# Nanobody edits against a molybdopterin synthase sulfur carrier subunit

The target was the molybdopterin synthase sulfur carrier subunit from a Chloroflexota bacterium, possibly one domain of it. Both chains are numbered sequentially.

Target: MSTKIKIPTPLRRHTNGLSTIEIAANENVRDTLCTLTAQYPTIGERLFDSRGQVKSHINIFLNNEDIRFLNGLETNVQDGDTVALLPALAGG

Starting nanobody, the first parent: DVQLQASGGGSVQAGGSLRLSCVASQNLSPYSNRGWYRQVPGSQRERVALIFGESKTYAGSVEGRFTISRDNAKNSIYLQMNNLKPEDSAVYYCRAVTTREYWGQGTQVTVSS

Structure prediction before any mutation:
């Protein structure tokens, strides 16, 4: 059971150049990102601040829907889902 | 592999307090999601409390009574349970998400009226 994570170009230096990473199935988006940071340790400080919030220059989508309109990092994730990390546009 | 060891359960009368501890076998990533879950026989395991960075979240049924905390130097998380009620009786499991999810073995909490 797995979830795919799409990595935006500016972050691919932290994932050995890979644009898509398969991650073991997780309960929600937060856990999915935790597993990503465990496999690619240097991406964590690009994604999270010290308070555990996602940095404002990164948007997160679950199956093409912005998680801010769902339950944020607590949004449930199912087998076969895709989590996309996208750079926020200027003024984002 | 990470091993989680839960402890601190026991029997207590309603209104009492218990403090659960969970020790990880190795240092956990600062980006690991950690928490406590509980299960009554015949029911699904339910989330009780989570901690990630400075963020803490609680099930509504325990909010105001339970406090999750961590001590990174001891590779530990804790659950302070105050004003315990009989409906809090369950096996409590700690959980950490790193390369995958890891679960502790559970510790029994029994609250008598």
């Amino acid at each position: 059971m797995s979830t795919k994570i799409k990595i935006p170009t500016p972050l691919r230096r932290h994932t050995n150049g890979l644009s898509t990473i398969e991650i073991a199935a997780n309960e929600n988006v937060r856990d999915t990102l935790c597993t990503l940071t465990a496999q690619y340790p240097t991406i964590g400080e690009r994604l999270f601040d010290s308070r555990g919030q996602v940095k404002s220059h990164i948007n997160i989508f679950l199956n093409n829907e912005d998680i801010r309109f769902l339950n944020g990092l607590e949004t449930n994730v199912q087998d076969g889902d895709t989590v996309a990390l996208l750079p926020a546009l200027a003024g984002g | 592999d990470v091993q989680l060891q839960a402890s601190g359960g026991g029997s207590v009368q309603a209104g009492g307090s218990l403090r659960l501890s969970c020790v990880a076998s190795q240092n956990l990533s600062p980006y690991s999601n950690r928490g406590w879950y509980r299960q009554v026989p015949g029911s699904q395991r339910e989330r009780v409390a989570l901690i990630f960075g400075e963020s803490k979240t609680y099930a509504g049924s325990v909010e105001g009574r339970f406090t999750i905390s961590r001590d990174n130097a001891k590779n530990s998380i804790y659950l302070q349970m105050n004003n315990l009620k009989p409906e809090d009786s369950a096996v409590y499991y700690c959980r950490a998400v790193t390369t995958r999810e890891y679960w502790g073995q559970g510790t029994q909490v029994t609250v008598s009226s």

Every structure and every effect described here was computed, by modelling the complex and judging its interface, and none was measured at the bench.

## N33E/F52Y

The first mutant changed two residues of the nanobody. In CDR1, N33 packed on target R30 and hydrogen-bonded to target D31. In CDR2, F52 sat against target R30, C34, F48 and G52. The replacements were glutamate at 33 and tyrosine at 52.

Together they were predicted to impair binding severely, and the model found no placement it could trust. E33 would have put a negative charge near acidic D31, which may have contributed, but the pair was not separated. The parent stayed as it was.

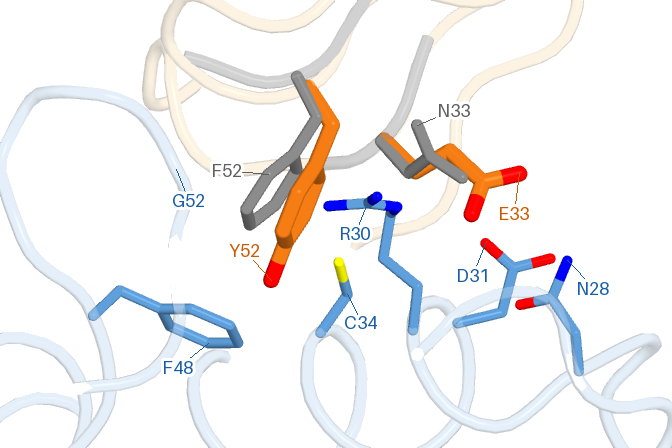
N33E/F52Y laid onto the parent's pose, with old side chains gray, new ones orange and target residues, including R30, D31, C34, F48 and G52, blue. Dashes in these pictures mark polar contacts in a single prediction; the discussion ignores those that don't recur across predictions.

## N33L/F52Y/R95M

Next came a triple mutant of the same parent. N33 and F52 had the contacts just described, and R95 in CDR3 formed salt bridges with target E27 and D31. Leucine went in at 33, tyrosine at 52 and methionine at 95.

Predicted binding was greatly reduced, again without a reliable pose. Methionine carries no charge, so the salt bridges could not have survived, and that is a likely part of the loss. The shares of the other two replacements remain unknown. The parent was kept.

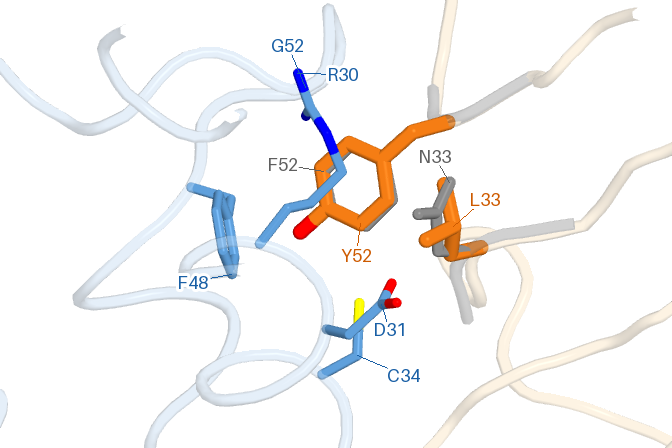
N33L and F52Y laid onto the parent's pose, near target R30, D31, C34, F48 and G52.

## F52I

This mutant changed F52 alone. The phenylalanine lay against target R30, C34, F48 and G52, and isoleucine replaced it, still hydrophobic but no longer aromatic.

The replacement was predicted to be highly damaging, and no dependable pose came back. Since greasiness was retained, the loss of the aromatic ring is the likelier reason. The parent did not change.

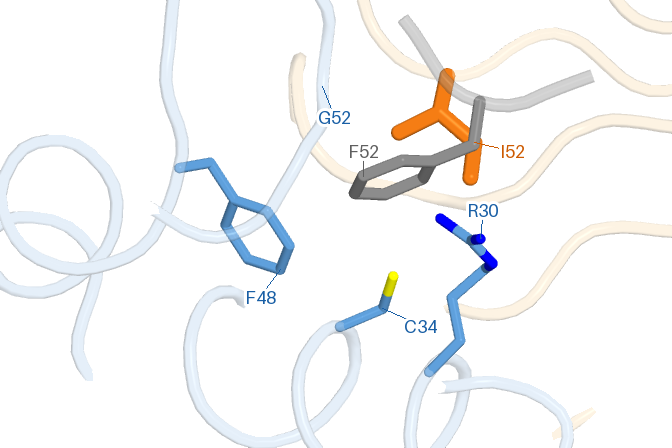
F52I beside target R30, C34, F48 and G52.

## T98A/T99L

Two neighbors in CDR3 changed together. The backbone of T98 hydrogen-bonded to target T35, while T99 made only light contact with target T35 and A38. Alanine replaced the first and leucine the second.

This mutant was predicted to improve binding, and it became the new parent, carrying A98 and L99 forward. The backbone hydrogen bond to T35 remained, L99 packed on target A38 and Q39, and the nanobody's Y31 gained packing on target E45. The larger hydrophobic side chain at 99 probably helped, though the two replacements were not tested apart.

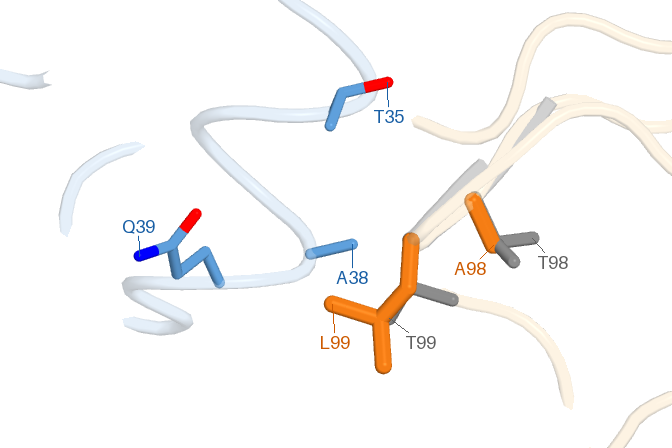
T98A/T99L beside target T35, A38 and Q39.

## R95Y

In the new parent, R95 still held salt bridges with target E27 and D31. Tyrosine replaced it, a large side chain with a polar end but no positive charge.

Predicted binding was reduced drastically, and the modelled complex lost its confident arrangement. The simplest inference is that two acidic target residues were left without their charged partner. R95 stayed in the parent.

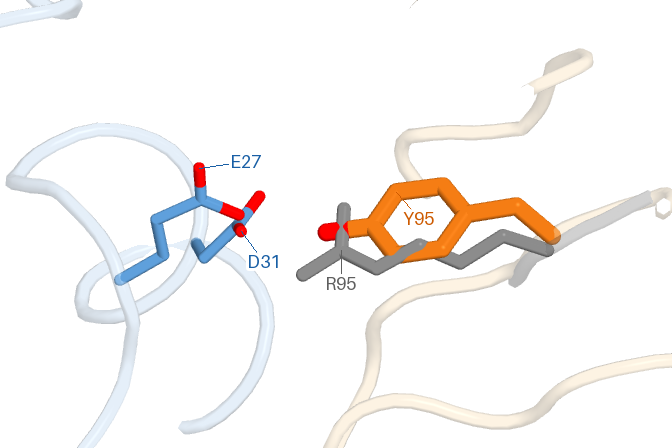
R95Y laid onto the parent's pose, near target E27 and D31.

## L50K/E54Q/L99M

Three positions changed here. L50 in CDR2 lightly touched target E74. E54, also in CDR2, made a backbone-to-backbone hydrogen bond with target S50 and packed on target S50 and R51. L99 packed on target A38 and Q39. Their replacements were lysine, glutamine and methionine.

The mutant was predicted to impair binding, and the parent was retained. K50 formed a salt bridge with target E74, but the nanobody's R47 lost its own salt bridge to that residue. Q54 kept the backbone hydrogen bond and its packing on R51, and M99 kept both of L99's contacts. One salt bridge seems to have been exchanged for another, with no clear gain. The three effects cannot be divided.

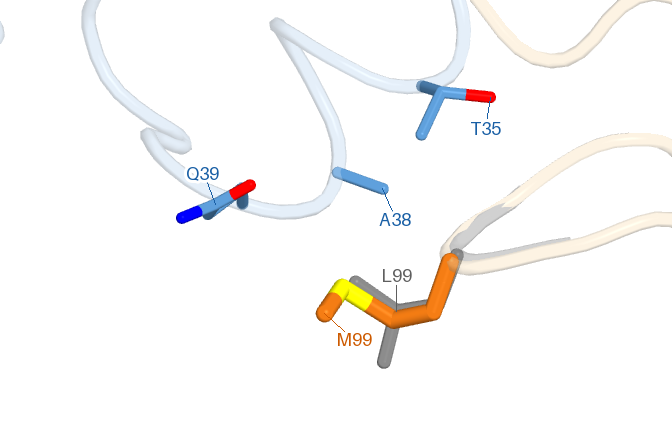
L99M beside target T35, A38 and Q39.

## N33S

N33 came up again, this time alone. It packed on target R30 and hydrogen-bonded to target D31. Serine, smaller but still polar, took its place.

The replacement was predicted to be advantageous, and S33 passed into the new parent. S33 made only light contact with target R30, D31 and C34, while the nanobody's L50 gained packing on R30. The lost hydrogen bond would not suggest a gain, so the contacts leave the result partly unexplained. The smaller side chain may have allowed L50 its new contact.

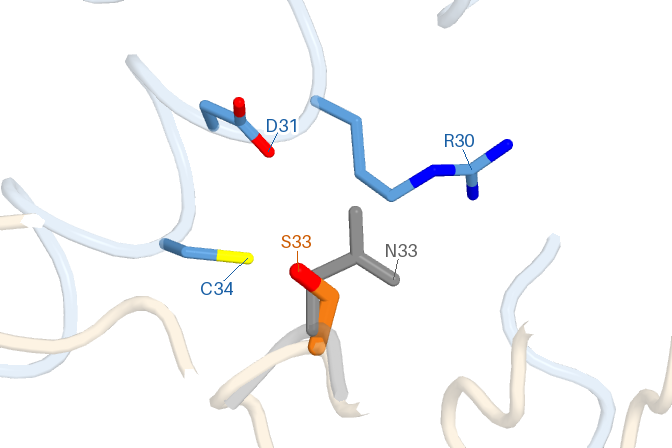
N33S beside target R30, D31 and C34.

## S32L

One position earlier in CDR1, S32 made slight contact with target C34. Leucine replaced it, bringing a larger, hydrophobic side chain.

Predicted binding fell sharply, and the model no longer settled on a convincing pose. The added bulk may not have been accommodated, though without a reliable structure that is only a guess. The parent kept S32.

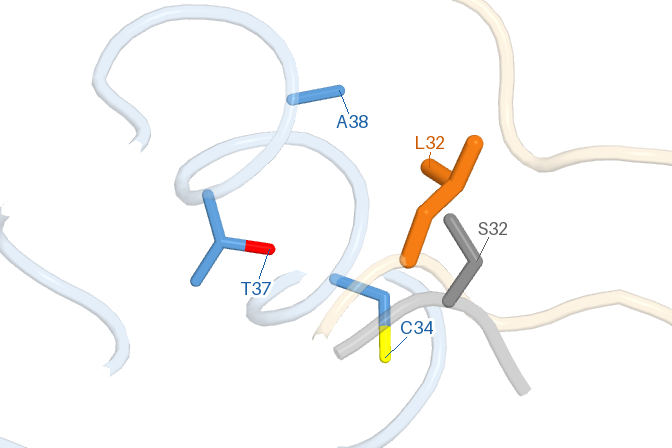
S32L beside target C34, T37 and A38.

## R95F/A98N

This mutant paired two CDR3 positions. R95 formed a salt bridge with target D31 in the current parent, and the backbone of A98 hydrogen-bonded to target T35. Phenylalanine went in at 95 and asparagine at 98.

The pair was predicted to be severely damaging, with no trustworthy placement. Removing the positive charge at 95 is a likely contributor, in line with R95Y. What A98N did by itself cannot be told. Neither replacement was carried forward.

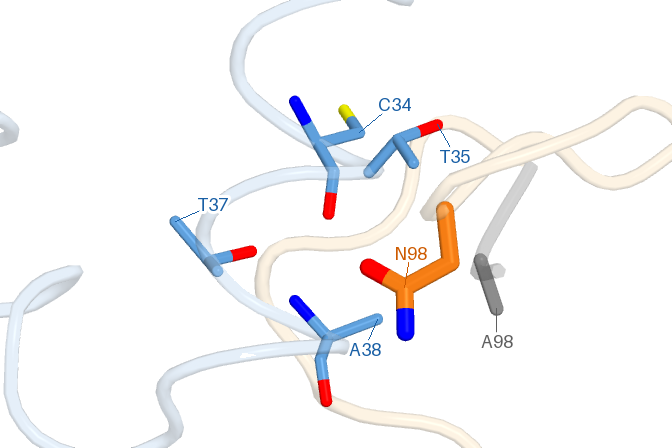
A98N laid onto the parent's pose, near target C34, T35, T37 and A38.

## L50W/G53H

Both edits fell in CDR2. L50 packed on target R30, and G53 lightly touched target S50 and G52. Tryptophan replaced the leucine and histidine the glycine.

The mutant was predicted to impair binding strongly, although this time a pose was available to inspect. W50 only brushed target R30 and E74. H53 packed on target S50, R51 and G52 and hydrogen-bonded to the backbone of S50. Elsewhere on the nanobody, Y37 gained a hydrogen bond and R47 a salt bridge, both to target E27, while V97 lost its packing on target C34. These contacts do not account for so large a drop. The parent stood.

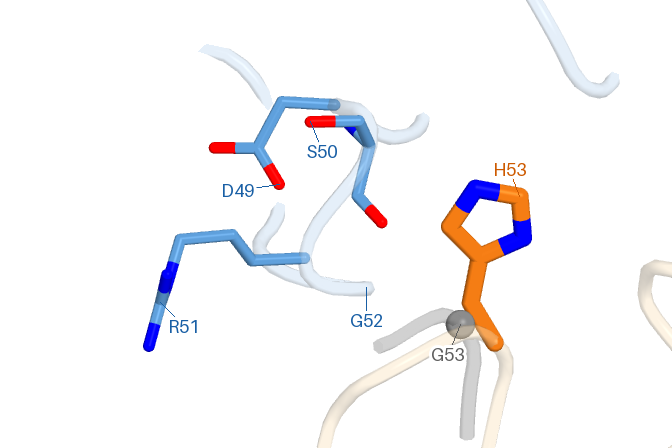
G53H beside target D49, S50, R51 and G52.

## L99F

L99 packed on target A38 and Q39. Phenylalanine replaced it, exchanging a branched aliphatic side chain for an aromatic one.

Predicted binding was essentially unchanged, so the parent kept leucine. F99 packed on the same two target residues. Both side chains are sizeable and hydrophobic, which may be what this spot requires.

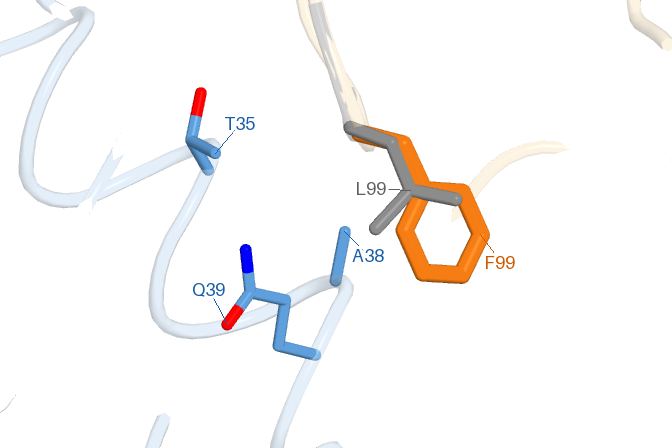
L99F beside target T35, A38 and Q39.

## F52W/A98T/E101R

Here F52 packed on target R30, C34, F48 and G52, the backbone of A98 hydrogen-bonded to target T35, and E101 in CDR3 lay close to target E27, a residue of like charge. The replacements were tryptophan, threonine and arginine.

Together they were predicted to impair binding, and the parent was unchanged. W52 kept all of F52's contacts and added target Q53 and L73. T98 kept the backbone hydrogen bond. R101 lightly touched target A25, N26 and E27, and the nanobody's S29 gained packing on A38. More contacts did not bring a better prediction, and the listed ones do not show why.

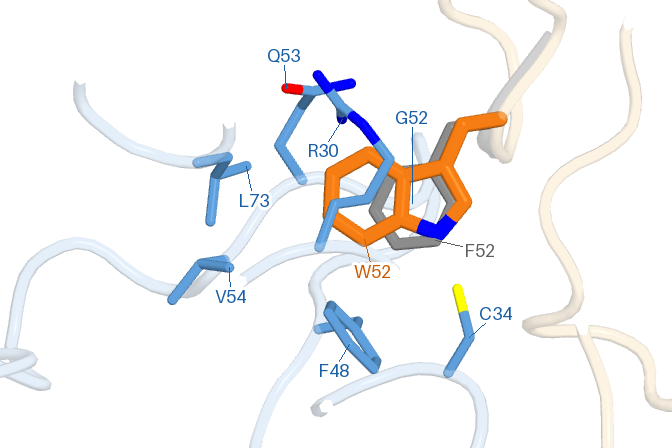
F52W beside target R30, C34, F48, G52, Q53, V54 and L73.

## R95N

R95 was tested alone once more, with its salt bridge to target D31 in place. Asparagine replaced it, smaller and polar but uncharged.

The replacement was predicted to be severely damaging, and the pose was lost. Polarity alone apparently could not stand in for the positive charge beside these acidic target residues. The parent kept R95.

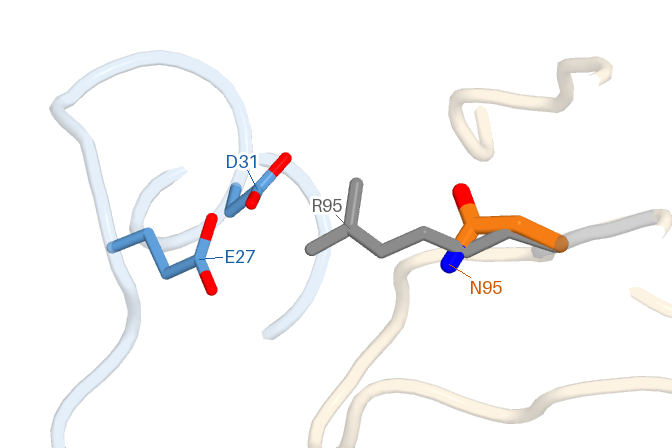
R95N laid onto the parent's pose, near target E27 and D31.

## P30I/G53L/T57I

Three replacements arrived together. P30 in CDR1 and T57 in CDR2 had no steady contact with the target, and G53 lightly touched target S50 and G52. Isoleucine went in at 30 and 57, and leucine at 53.

Predicted binding was improved, and all three replacements entered the new parent. L53 packed on target F48 and G52, I57 lightly touched target R30 and E74, and the side chain of the nanobody's S55 gained a hydrogen bond to the backbone of R51. I30 still had no steady contact. Hydrophobic packing by L53 on F48 is a plausible source of the gain, but no mutant isolated it.

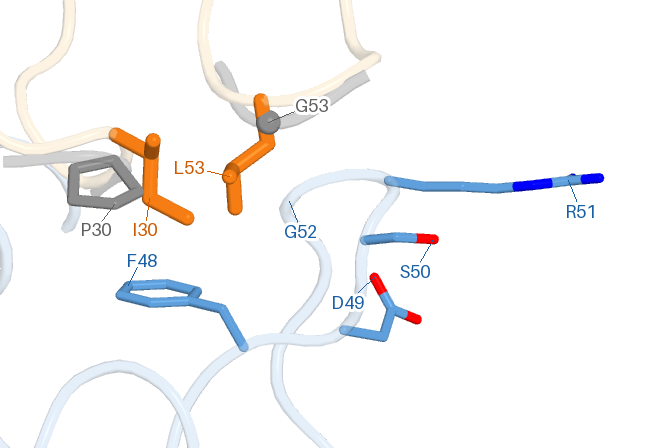
P30I and G53L, with target F48, D49, S50, R51 and G52.

## Y31T/S55W/L99D

Y31 in CDR1 packed on target T37, G44, E45 and F48, and its side chain hydrogen-bonded to the backbone of E45. S55 hydrogen-bonded to the backbone of target R51, and L99 packed on target A38 and Q39. Threonine, tryptophan and aspartate replaced them.

The mutant was predicted to be severely damaging, without a usable pose. T31 is smaller and not aromatic, and D99 put a charge where a hydrophobic side chain had packed. Either could have contributed, as could W55. The parent stayed.

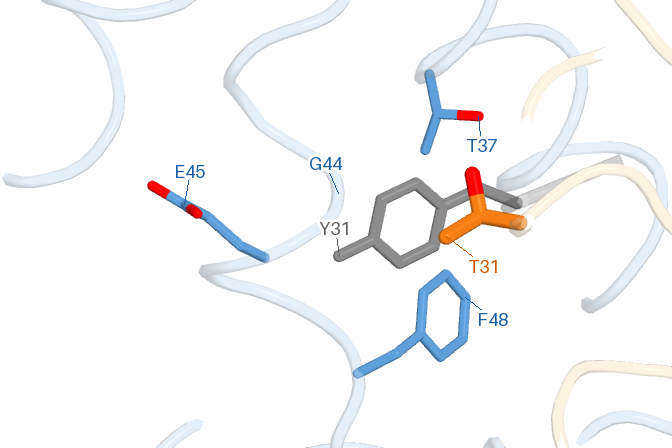
Y31T laid onto the parent's pose, near target T37, G44, E45 and F48.

## A98G

The backbone of A98 hydrogen-bonded to target T35. Glycine replaced it, removing the small side chain.

The replacement was predicted to be tolerated, with binding about the same, and the parent kept alanine. The hydrogen bond to T35 persisted, as might be expected of a contact made by the backbone.

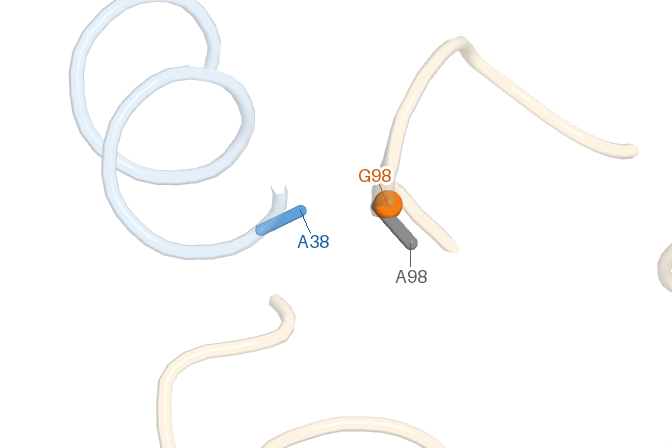
A98G beside target A38.

## Y31D/L50N/A98V

Y31 had the contacts described above, L50 packed on target R30, and the backbone of A98 hydrogen-bonded to target T35. Aspartate, asparagine and valine took their places.

Predicted binding was greatly reduced, and no firm pose emerged. D31 lost the aromatic ring and brought a negative charge near target E45, a probable handicap, but the three replacements were not separated. None was adopted.

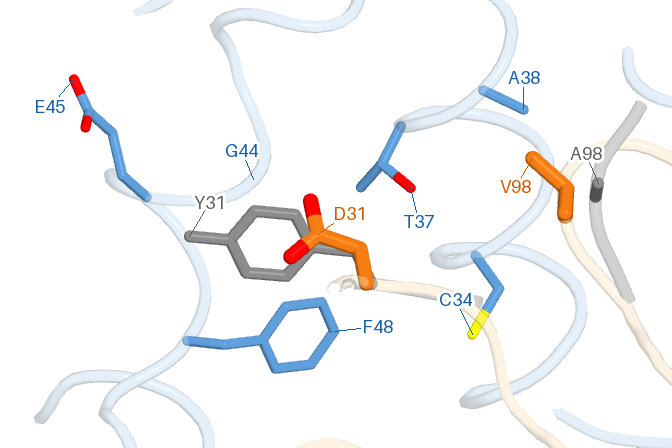
Y31D and A98V laid onto the parent's pose, near target C34, T37, A38, G44, E45 and F48.

## E54F

E54 packed on target S50 and shared a backbone-to-backbone hydrogen bond with it. Phenylalanine replaced it, exchanging a negative charge for an aromatic ring.

This was predicted to impair binding, so E54 remained in the parent. F54 kept both listed contacts, which therefore do not explain the loss. The missing negative charge in the neighborhood of target R51 is one possibility.

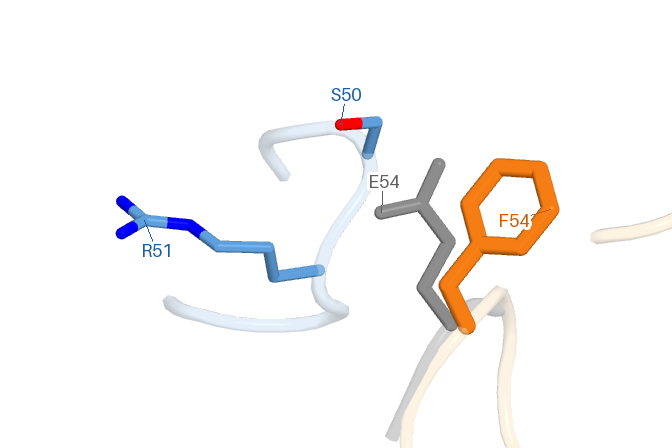
E54F beside target S50 and R51.

## Y31N

Y31 was now changed alone, from the same packing on target T37, G44, E45 and F48 and the same hydrogen bond to the backbone of E45. Asparagine replaced it, polar but smaller and not aromatic.

Predicted binding was reduced. N31 only grazed target C34, T37 and G44, and the nanobody's V97 lost its packing on C34. The loss of the large aromatic side chain is the likely reason. The parent remained in place.

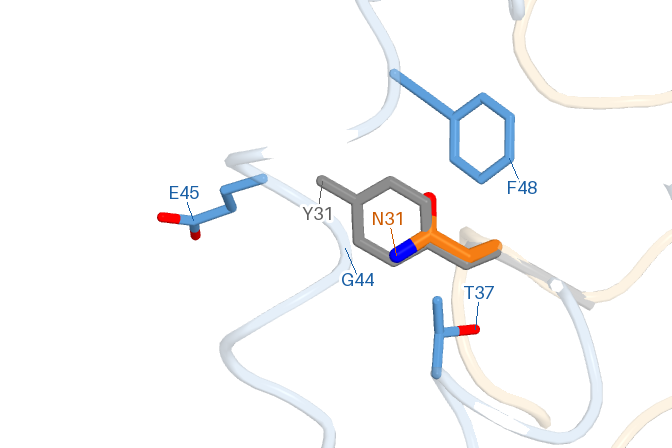
Y31N beside target T37, G44, E45 and F48.

## The final design

The best design was the P30I/G53L/T57I mutant, which also carried N33S, T98A and T99L. It was predicted to bind far better than the starting nanobody, with a confident modelled interface.

Final nanobody: DVQLQASGGGSVQAGGSLRLSCVASQNLSIYSSRGWYRQVPGSQRERVALIFLESKIYAGSVEGRFTISRDNAKNSIYLQMNNLKPEDSAVYYCRAVALREYWGQGTQVTVSS

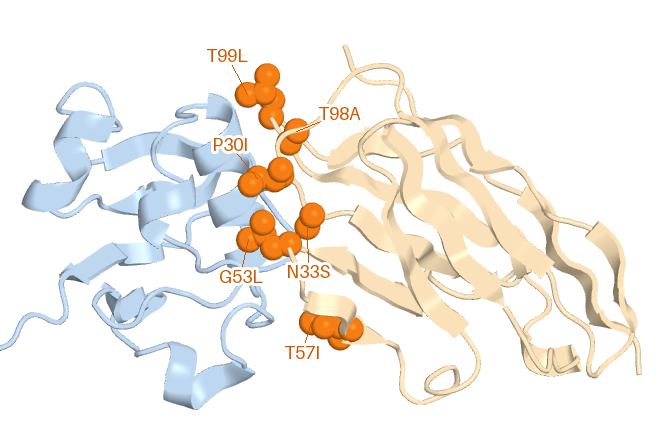
The whole final complex, with the target pale blue, the nanobody pale orange and the side chains that differ from the start as orange spheres.

## What this target wants from a binder

The predictions favor a positive charge at 95, facing target E27 and D31. Every replacement there was uncharged and came out far worse, twice in single mutants. They also favor large aromatic side chains at 31, by target T37, G44, E45 and F48, and at 52, by R30, C34, F48 and G52. Aromaticity may not suffice at 52, since mutants with tyrosine or tryptophan there also did worse, though always alongside other edits.

At 99, the predictions favor a sizeable hydrophobic side chain on target A38 and Q39, with leucine and phenylalanine about equal. At 98, the backbone carries the contact with T35, and alanine or glycine served equally well. Serine was favored at 33, and leucine at 53 is promising but was tested only in company. Glutamate is the safer choice at 54.

What to avoid, on these predictions, is losing the charge at 95, shrinking the aromatic residue at 31, or adding bulk at 32. Acidic residues at 31, 33 and 99 appeared only in mutants that fared far worse, always with other edits, so they are best treated with caution. Extra contacts alone are a poor guide, because some mutants gained them and were still predicted to bind less well.